Q: What chemical problem does this site pose?

A: The target, a phosphate transport regulator from Muribaculaceae, presents helices crowded with aspartate and glutamate, interrupted by small nonpolar patches. A nanobody must cover this surface while compensating for the water it strips from those charges. Every structure and outcome here is computed, and none comes from an experiment.

Q: Here are the sequences, each numbered consecutively, without antibody-specific numbering.

Target: MSFFSFLRTSGDKIFPYFEKQASCFVSAAGHLADLVRVNDISERRNHYRNIKLCETQGDAVITTLYEEMVEIKSTPFDRADVQALAAMLDDFLDMINDSAKRIIIYLPKRIDSQIIELADYIKEDAVVLESLLAQLKFLGKRPMQVLQQCERITQIEHASDDVFGEYMTFLFENEKDAIELVKYKNIVEAFEDTTDCAKEVSGLIRKIAMEK

Starting nanobody: EVQLLESGGGLVQPGGSLRLSCAASGRTSRIRSMGWFRQAPGKGREFVATISSSKGDTYYGDSVKGRFTISRDNSKNTAYLQMNSLRAEDTAVYYCAARPGSKDVFGSELLVKYWGQGTQVTVSS

Structure prediction before any mutation:
Amino acid sequence: MSFFSFLRTSGDKIFPYFEKQASCFVSAAGHLADLVRVNDISERRNHYRNIKLCETQGDAVITTLYEEMVEIKSTPFDRADVQALAAMLDDFLDMINDSAKRIIIYLPKRIDSQIIELADYIKEDAVVLESLLAQLKFLGKRPMQVLQQCERITQIEHASDDVFGEYMTFLFENEKDAIELVKYKNIVEAFEDTTDCAKEVSGLIRKIAMEK
Amino acid sequence: EVQLLESGGGLVQPGGSLRLSCAASGRTSRIRSMGWFRQAPGKGREFVATISSSKGDTYYGDSVKGRFTISRDNSKNTAYLQMNSLRAEDTAVYYCAARPGSKDVFGSELLVKYWGQGTQVTVSS
């Protein structure tokens, strides 16, 4: 097999890269949901270690995709959208990692139920995005499924924003230790930003799927 | 909720230098990378440079590589663009750009979440 035979290969090779990225952020989101539920710092650090491994693996996936795209002559949809989608998927994984890292660094005295709820929303976002990415190879042939799943991610973002607002009110009314307040605020902001990122990813997927 | 304010634009002779600043305010925790795009008269927006907050990774458009340097002061939530060896072709409105992700190796406008209002740079003799 000559190296030049790759120059004739179908652009359909990009879809497995998105699936690999999804595997990474689904695994990372699962570890995040577990991390917020354990109290032992050694167990939390083990979950963070696994999330960091997912982030590192995701970095390698996007690097390899970009290298292969130099040689791909034709992509199944706009080349700029392929690159943007890969970057946004990596952003989502990166934000899951940052969310876990903040817990490990700040060492909050407790994990309130609102943080757990947001972690579960992030996990659901990851699973829905994985399903959306699997549908990209159909390129708008099943628009109802894409629309329904994008709507679910929008619902999650709205619910996450409500949880965030309720938690911020609770903290400013009830948390007397200003250092602890800053910890909880910064952690929950990272979680809410992660759900916002998922919504933006779904918006790009919707755009790609609905274009002729 | 995030505002970007550019400064430092102006008139300069070919071969000269300018330093642009972009100060971010509001909920700056939503900004993980900052950068610059430019728009010359009659053209689309062109990627100039980007810098991430986490590792300080920098990326440059081909037309400015080696002449422009992007940097960031995280304590001030400010990005800087040092523009050296300026040419007439660098004449444009320069827009500060920011996004929640740390990677922008491709300079896509699709990745930009927050835009500044722009500052004019004019390079003429």
């Amino acid at each position: 097999m000559s190296f030049f035979s790759f120059l004739r290969t179908s652009g359909d090779k990009i879809f497995p890269y998105f699936e690999k990225q999804a595997s990474c952020f689904v695994s990372a989101a699962g570890h995040l949901a577990d991390l917020v539920r354990v109290n032992d710092i050694s167990e939390r650090r083990n979950h963070y270690r696994n999330i960091k491994l997912c982030e590192t693996q995701g970095d390698a996936v996007i690097t390899t995709l970009y290298e292969e795209m130099v040689e791909i002559k034709s992509t199944p949809f706009d080349r700029a959208d392929v690159q943007a989608l890969a970057a946004m998927l990596d952003d989502f994984l990166d934000m899951i990692n940052d969310s876990a890292k903040r817990i490990i660094i700040y060492l909050p005295k407790r994990i309130d139920s609102q943080i757990i709820e947001l972690a579960d929303y992030i996990k659901e976002d990851a699973v829905v995005l994985e399903s959306l990415l699997a549908q990209l190879k159909f390129l708008g042939k099943r628009p109802m499924q894409v629309l329904q799943q994008c709507e679910r991610i929008t619902q999650i973002e709205h619910a996450s924003d409500d949880v965030f607002g309720e938690y911020m009110t609770f903290l400013f009314e009830n948390e007397k230790d200003a250092i602890e307040l800053v910890k909880y605020k910064n952690i929950v902001e990272a979680f809410e930003d992660t759900t916002d990122c998922a919504k933006e990813v779904s918006g790009l997927i919707r755009k790609i799927a609905m274009e002729k | 909720e995030v505002q970007l304010l550019e400064s430092g634009g102006g008139l300069v002779q070919p071969g000269g230098s300018l330093r642009l600043s972009c100060a971010a305010s509001g909920r700056t925790s939503r900004i993980r990378s900052m950068g610059w795009f430019r728009q010359a008269p009659g053209k689309g927006r062109e990627f100039v440079a980007t810098i991430s907050s986490s590792k300080g990774d920098t990326y440059y458009g081909d037309s400015v590589k080696g002449r422009f340097t992007i940097s960031r002061d995280n304590s001030k939530n400010t990005a800087y663009l040092q523009m050296n060896s300026l040419r007439a072709e660098d004449t444009a409105v320069y827009y500060c750009a920011a996004r929640p992700g740390s990677k922008d190796v491709f300079g896509s406008e699709l990745l930009v979440k927050y835009w500044g209002q722009g500052t004019q740079v004019t390079v003429s003799s």

How do they meet?

A: In the nanobody's CDR1, Arg27 and Arg30 pair with target Glu192 and Asp193. In CDR3, Arg99, Lys103 and Lys113 form further salt bridges, while Leu110 and Leu111 rest on target alanines. Each mutant is made from, and compared with, the best design so far, the incumbent.

Q: What does S102R do in CDR3?

A: Predicted binding is essentially unchanged. Ser102 hydrogen-bonds to target Asp94, whereas arginine forms salt bridges with Asp94 and Glu55. The cost of desolvating the charges may cancel their attraction.

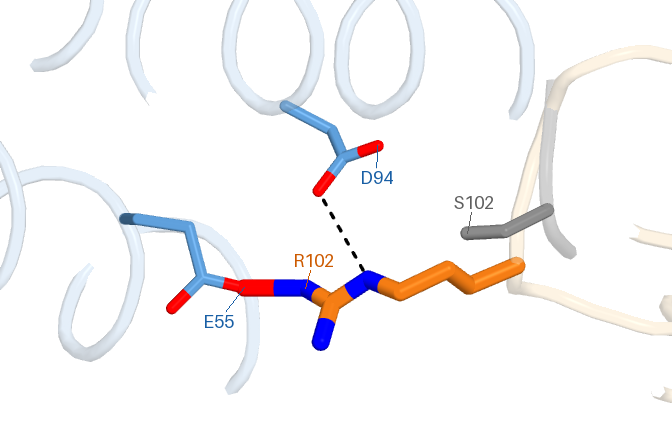
S102R near target Glu55 and Asp94, with the old side chain gray, the new one orange and target residues blue. Throughout, dashed lines are the polar contacts of just the one model drawn; some don't hold up in repeat predictions, and the text doesn't count them.

Q: And S53W, in CDR2?

A: It ranks about level with the incumbent. Neither serine nor tryptophan touches the target consistently, so the starting design stays.

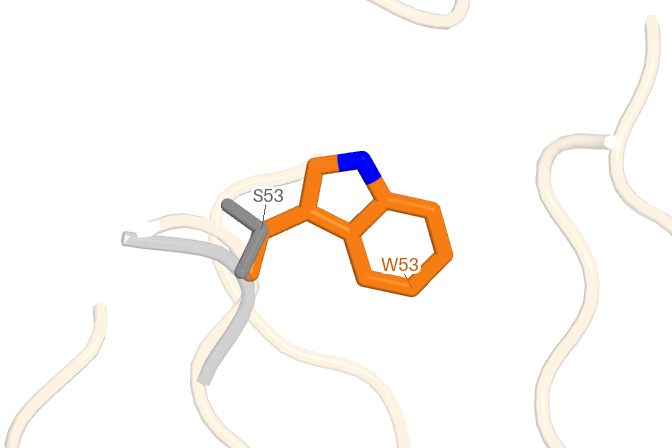
S53W, with no target residue close enough to draw.

Q: What about S33I+S102R+D104E?

A: This mutant ranks higher and becomes the incumbent. Arg102 now bridges target Glu55, Asp59 and Asp90, while binder positions 33 and 104 make no steady contact before or after. Binder Lys103 and Val105 gain packing on target Ile62 and Gln83, and Arg32 pairs with Asp94, though Arg30 loses Glu192. Since S102R alone is neutral, its companions may help reposition the loops, but their roles cannot be separated.

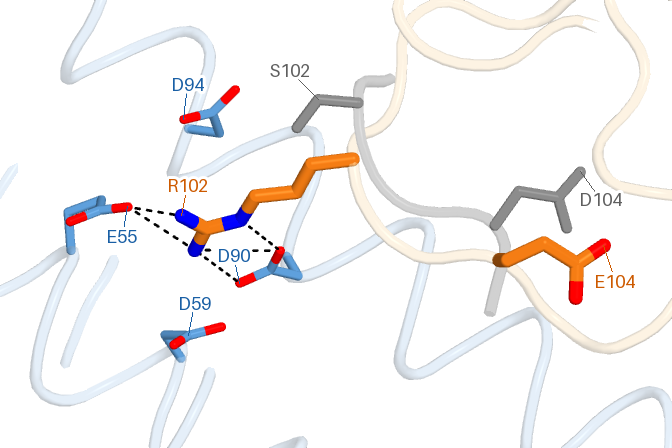
S102R and D104E with target Glu55, Asp59, Asp90 and Asp94.

Q: How does R99Y fare?

A: It brings a large predicted loss, with no reliable binding pose. Binder Arg99 forms a salt bridge with target Asp91. Neutral tyrosine cannot reproduce it, which suggests that this charge pair anchors CDR3.

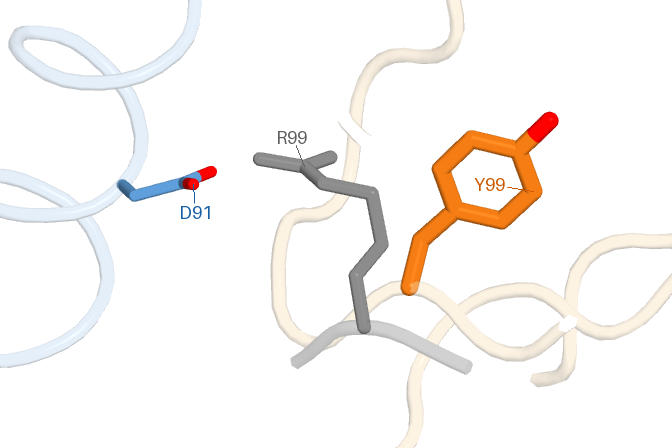
R99Y beside target Asp91.

Q: What happens with R27Q+R30N+L110F?

A: The mutant ranks far lower, and its placement is uncertain. Both CDR1 arginines give up the charge that pairs with target Asp193, and a bulkier ring replaces the leucine on target Ala84. Any of these could be responsible.

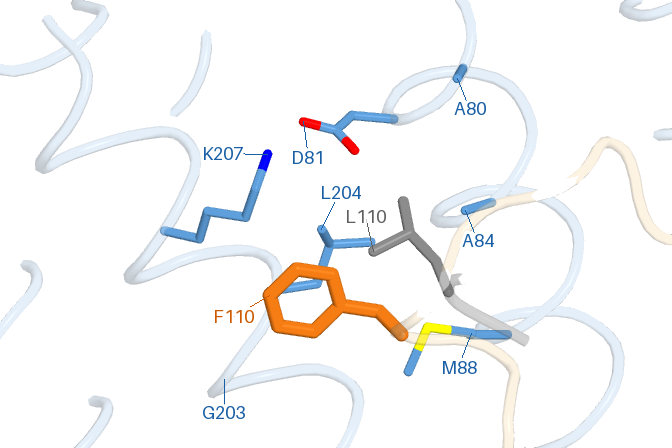
L110F among target Ala80, Asp81, Ala84, Met88 and Lys207.

Q: And R30S+I31F+G101L?

A: Predicted binding is sharply reduced, with no trustworthy pose. Serine cannot keep Arg30's salt bridge to target Asp193, and leucine adds bulk where Gly101 grazes target Asp91. Binder Ile31 has no steady contact to lose. The blame cannot be apportioned.

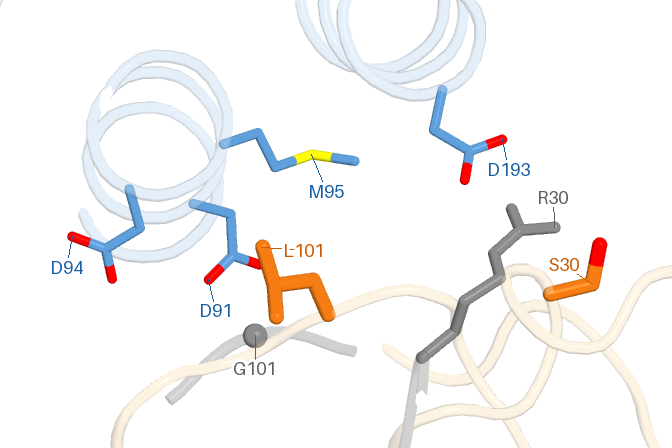
G101L and R30S with target Asp91, Asp94, Met95 and Asp193.

Q: What does L110Y do?

A: The modelled interaction gets weaker. Leucine packs against target Ala84, whereas tyrosine only brushes Met88 and Lys207. Binder Val105 picks up target Ala87, but the longer, flat ring apparently fits this patch less well.

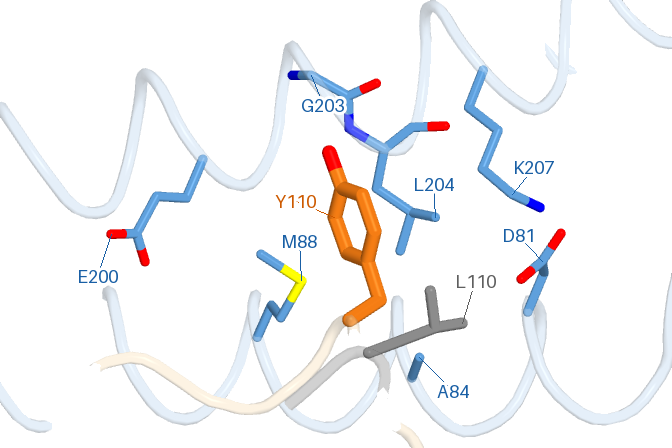
L110Y near target Asp81, Ala84, Met88 and Lys207.

Q: How about R30M+R102M+V105I?

A: It is predicted to bind far more weakly, and no dependable pose emerges. Methionines keep much of the arginines' length but not their charge, forfeiting bridges to target Asp193 and to Glu55, Asp59 and Asp90. Binder Val105, on target Gln83, also grows. Lost charge is a plausible cause, though not isolated.

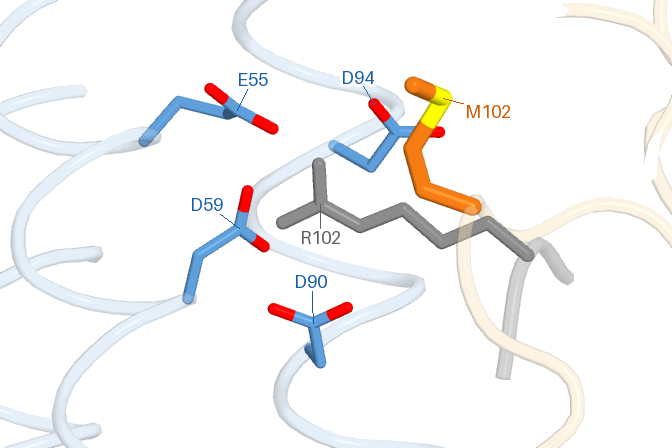
R102M facing target Glu55, Asp59, Asp90 and Asp94.

Q: What comes of S108N?

A: A predicted gain, and the substitution is carried forward. Serine scarcely reaches target Ala84, while asparagine hydrogen-bonds to the backbone of Ala80. Binder Leu110 also gains packing on target Asp81. The amide's extra reach probably helps secure this stretch of CDR3.

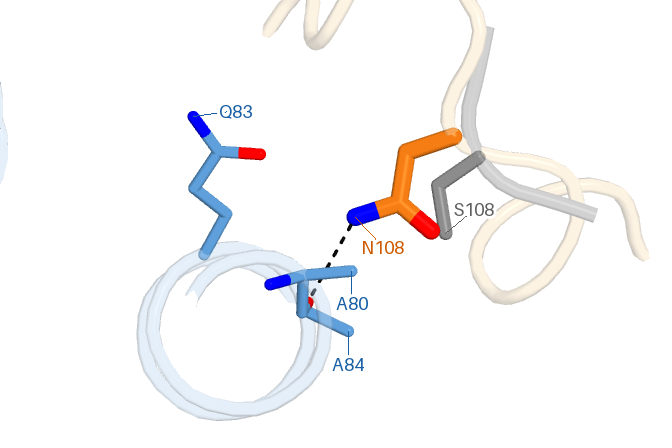
S108N beside target Ala80, Gln83 and Ala84.

Q: And R102D+E104V+N108V?

A: The modelled interaction gets much weaker. Asp102 trades arginine's salt bridges for a like charge near target Asp94. Val108 cannot make the side-chain hydrogen bond to target Ala80, and Val104 loses a faint contact with target Tyr66. Binder Lys103 gains a bridge to Asp90, but Arg32 loses Asp94 and Leu110 loses Asp81. Repulsion and the missing hydrogen bond may both contribute.

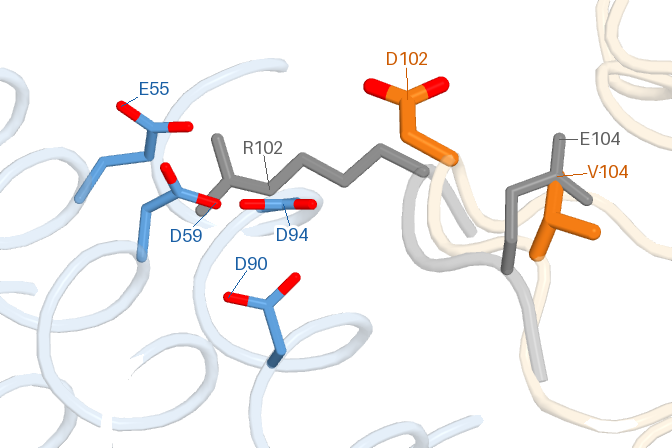
R102D and E104V with target Glu55, Asp59, Asp90 and Asp94.

Q: What about R99S+R102N+L111A?

A: This ranks far lower, without a credible pose. Two arginines that pair with target Asp91, Glu55 and Asp90 become neutral, and the leucine covering target Ala84 and Ala87 shrinks. The result agrees with R99Y, but singles out no substitution.

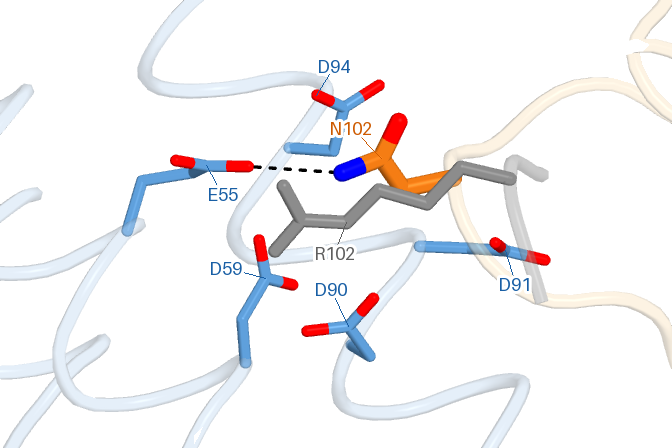
R102N near target Glu55, Asp59, Asp90, Asp91 and Asp94.

Q: How does L111G do?

A: Predicted binding is reduced. Glycine leaves target Ala84 and Ala87 without leucine's packing. Neighboring contacts shift too: binder Glu104 and Phe106 engage target Tyr66, while Val105 loses Tyr66 and Gln83. The rearrangement seems not to replace the lost nonpolar contact.

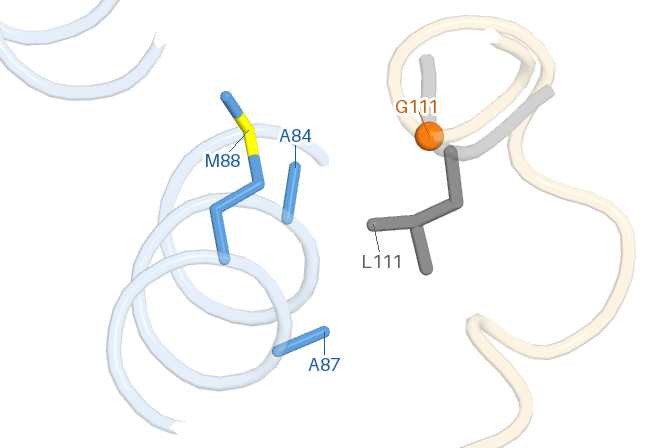
L111G over target Ala84, Ala87 and Met88.

Q: And L111F?

A: The predicted loss is large, and the pose becomes unreliable. Phenylalanine is nonpolar too, but probably too bulky for leucine's place against target Ala84 and Ala87. Together with glycine, it suggests that size and shape matter here.

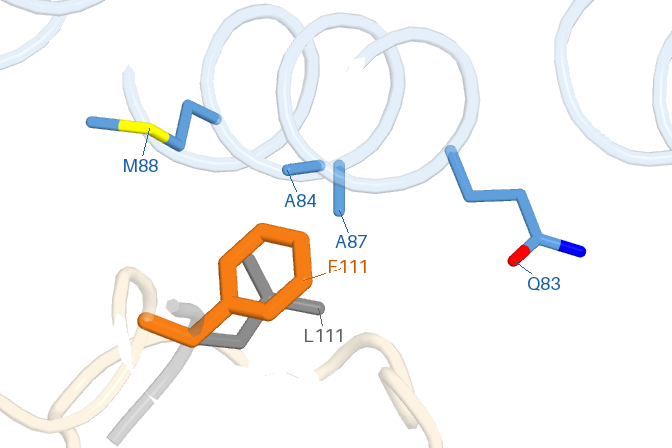
L111F among target Gln83, Ala84, Ala87 and Met88.

Q: What happens with D57I+N108F+K113D?

A: It ranks far below the incumbent, with no convincing placement. Aspartate reverses the charge that binder Lys113 offers target Asp196 and Glu200, and phenylalanine cannot keep the hydrogen bond to target Ala80. Either could hurt, while Asp57 in CDR2 has no steady contact.

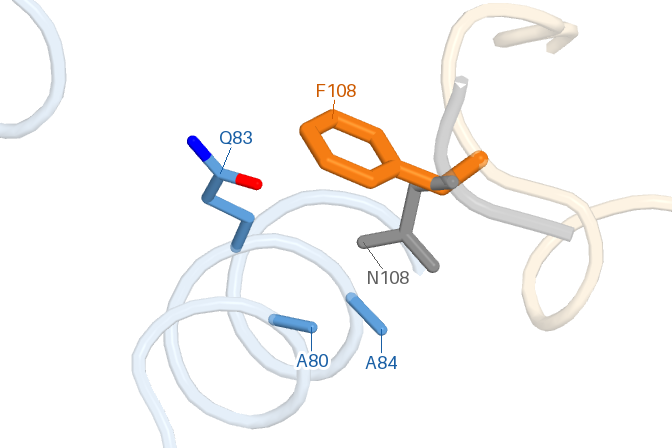
N108F laid onto the earlier design's pose, beside target Ala80, Gln83 and Ala84.

Q: What about R32K+V105I+F106G?

A: It is predicted to bind more tightly and becomes the incumbent. Lys32 gives up arginine's bridge to target Asp94, Ile105 loses valine's packing on target Tyr66 and Gln83, and position 106 has no steady contact in either design. Only binder Lys103 gains one, packing on target Ala87. These contacts do not explain the improvement, although glycine might let CDR3 bend more comfortably.

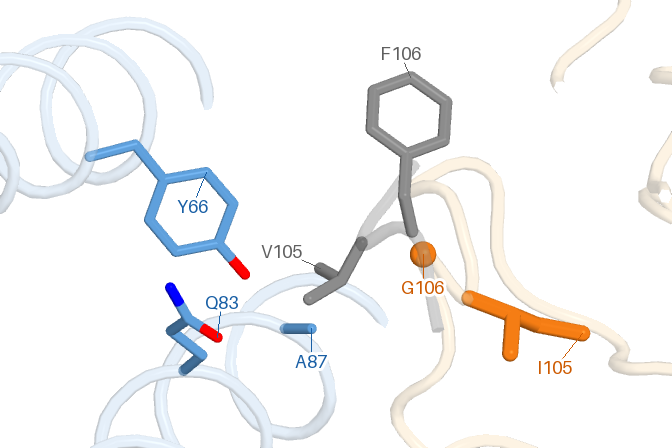
V105I and F106G near target Tyr66, Gln83 and Ala87.

Q: How does R102Y fare?

A: Predicted binding stays about the same, so arginine is retained. Its bridges to target Glu55, Asp59 and Asp90 give way to glancing contacts with Asp91 and Asp94. As with S102R alone, these salt bridges appear to bring little net benefit.

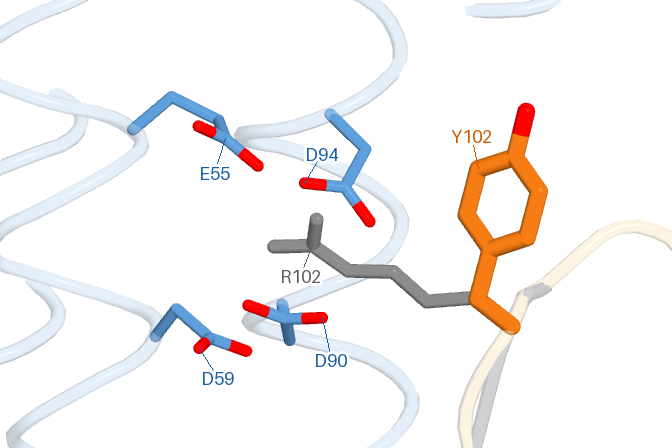
R102Y with target Glu55, Asp59, Asp90 and Asp94.

Q: And R99W+G101R+L110Y?

A: The mutant ranks far lower, and its pose cannot be trusted. Tryptophan removes the bridge to target Asp91, arginine adds bulk beside that same aspartate, and tyrosine replaces the leucine on target Asp81 and Ala84. R99Y and L110Y each rank lower alone, so G101R's share is unknown.

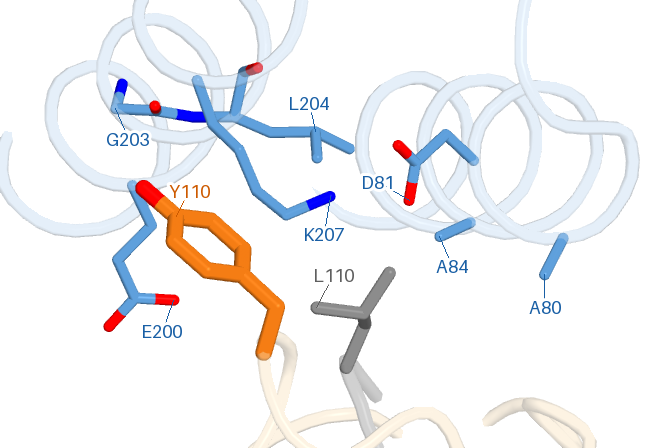
L110Y among target Ala80, Asp81, Ala84, Glu200 and Lys207.

Q: What does G101E do?

A: The modelled interaction weakens greatly, leaving no reliable pose. Glutamate puts negative charge where glycine just skims target Asp91. Repulsion is plausible, but the leucine and arginine mutants also rank far lower, albeit with other substitutions, so the position may need glycine's small size or flexibility.

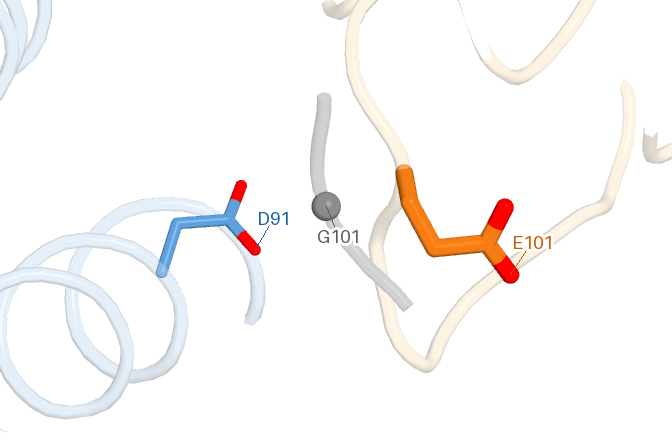
G101E beside target Asp91.

Q: Which design ranks highest overall?

A: The one carrying R32K+S33I+S102R+D104E+V105I+F106G+S108N. It ranks far above the start, and its interface is predicted with confidence.

Final nanobody: EVQLLESGGGLVQPGGSLRLSCAASGRTSRIKIMGWFRQAPGKGREFVATISSSKGDTYYGDSVKGRFTISRDNSKNTAYLQMNSLRAEDTAVYYCAARPGRKEIGGNELLVKYWGQGTQVTVSS

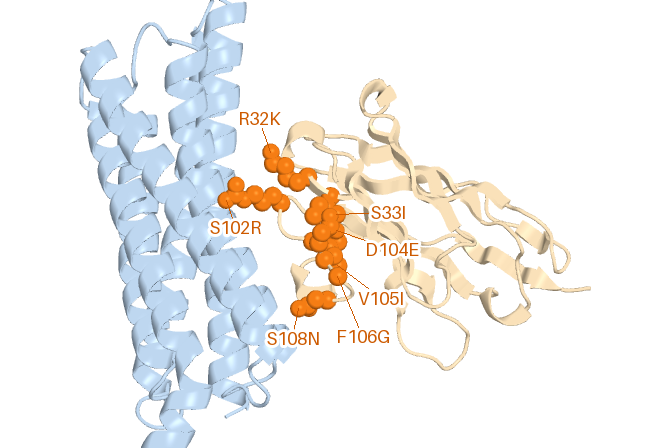
The final complex, with the target pale blue, the binder pale orange and side chains that differ from the start as orange spheres.

Q: What does this target want from a binder?

A: The predictions favor well-placed positive charges beside a closely fitted nonpolar patch. Single substitutions support binder Arg99 against target Asp91, glycine at 101, Asn108 bonding to the Ala80 backbone, and leucines at 110 and 111 over Ala84 and Ala87.

Binder Arg27 and Arg30 at target Asp193, and Lys113 at Asp196 and Glu200, look worth keeping, though they change only in combinations. Binder Pro100 on target Met95 and Lys103 at Asp59, Ile62 and Ala87 complete the interface but are never varied. Position 102 tolerates serine, arginine or tyrosine, so more salt bridges need not mean tighter predicted binding.

The predictions disfavor acidic side chains facing the target's carboxylates, losing the charge at 99, aromatic rings in place of either leucine, and stripping the side chain from 111.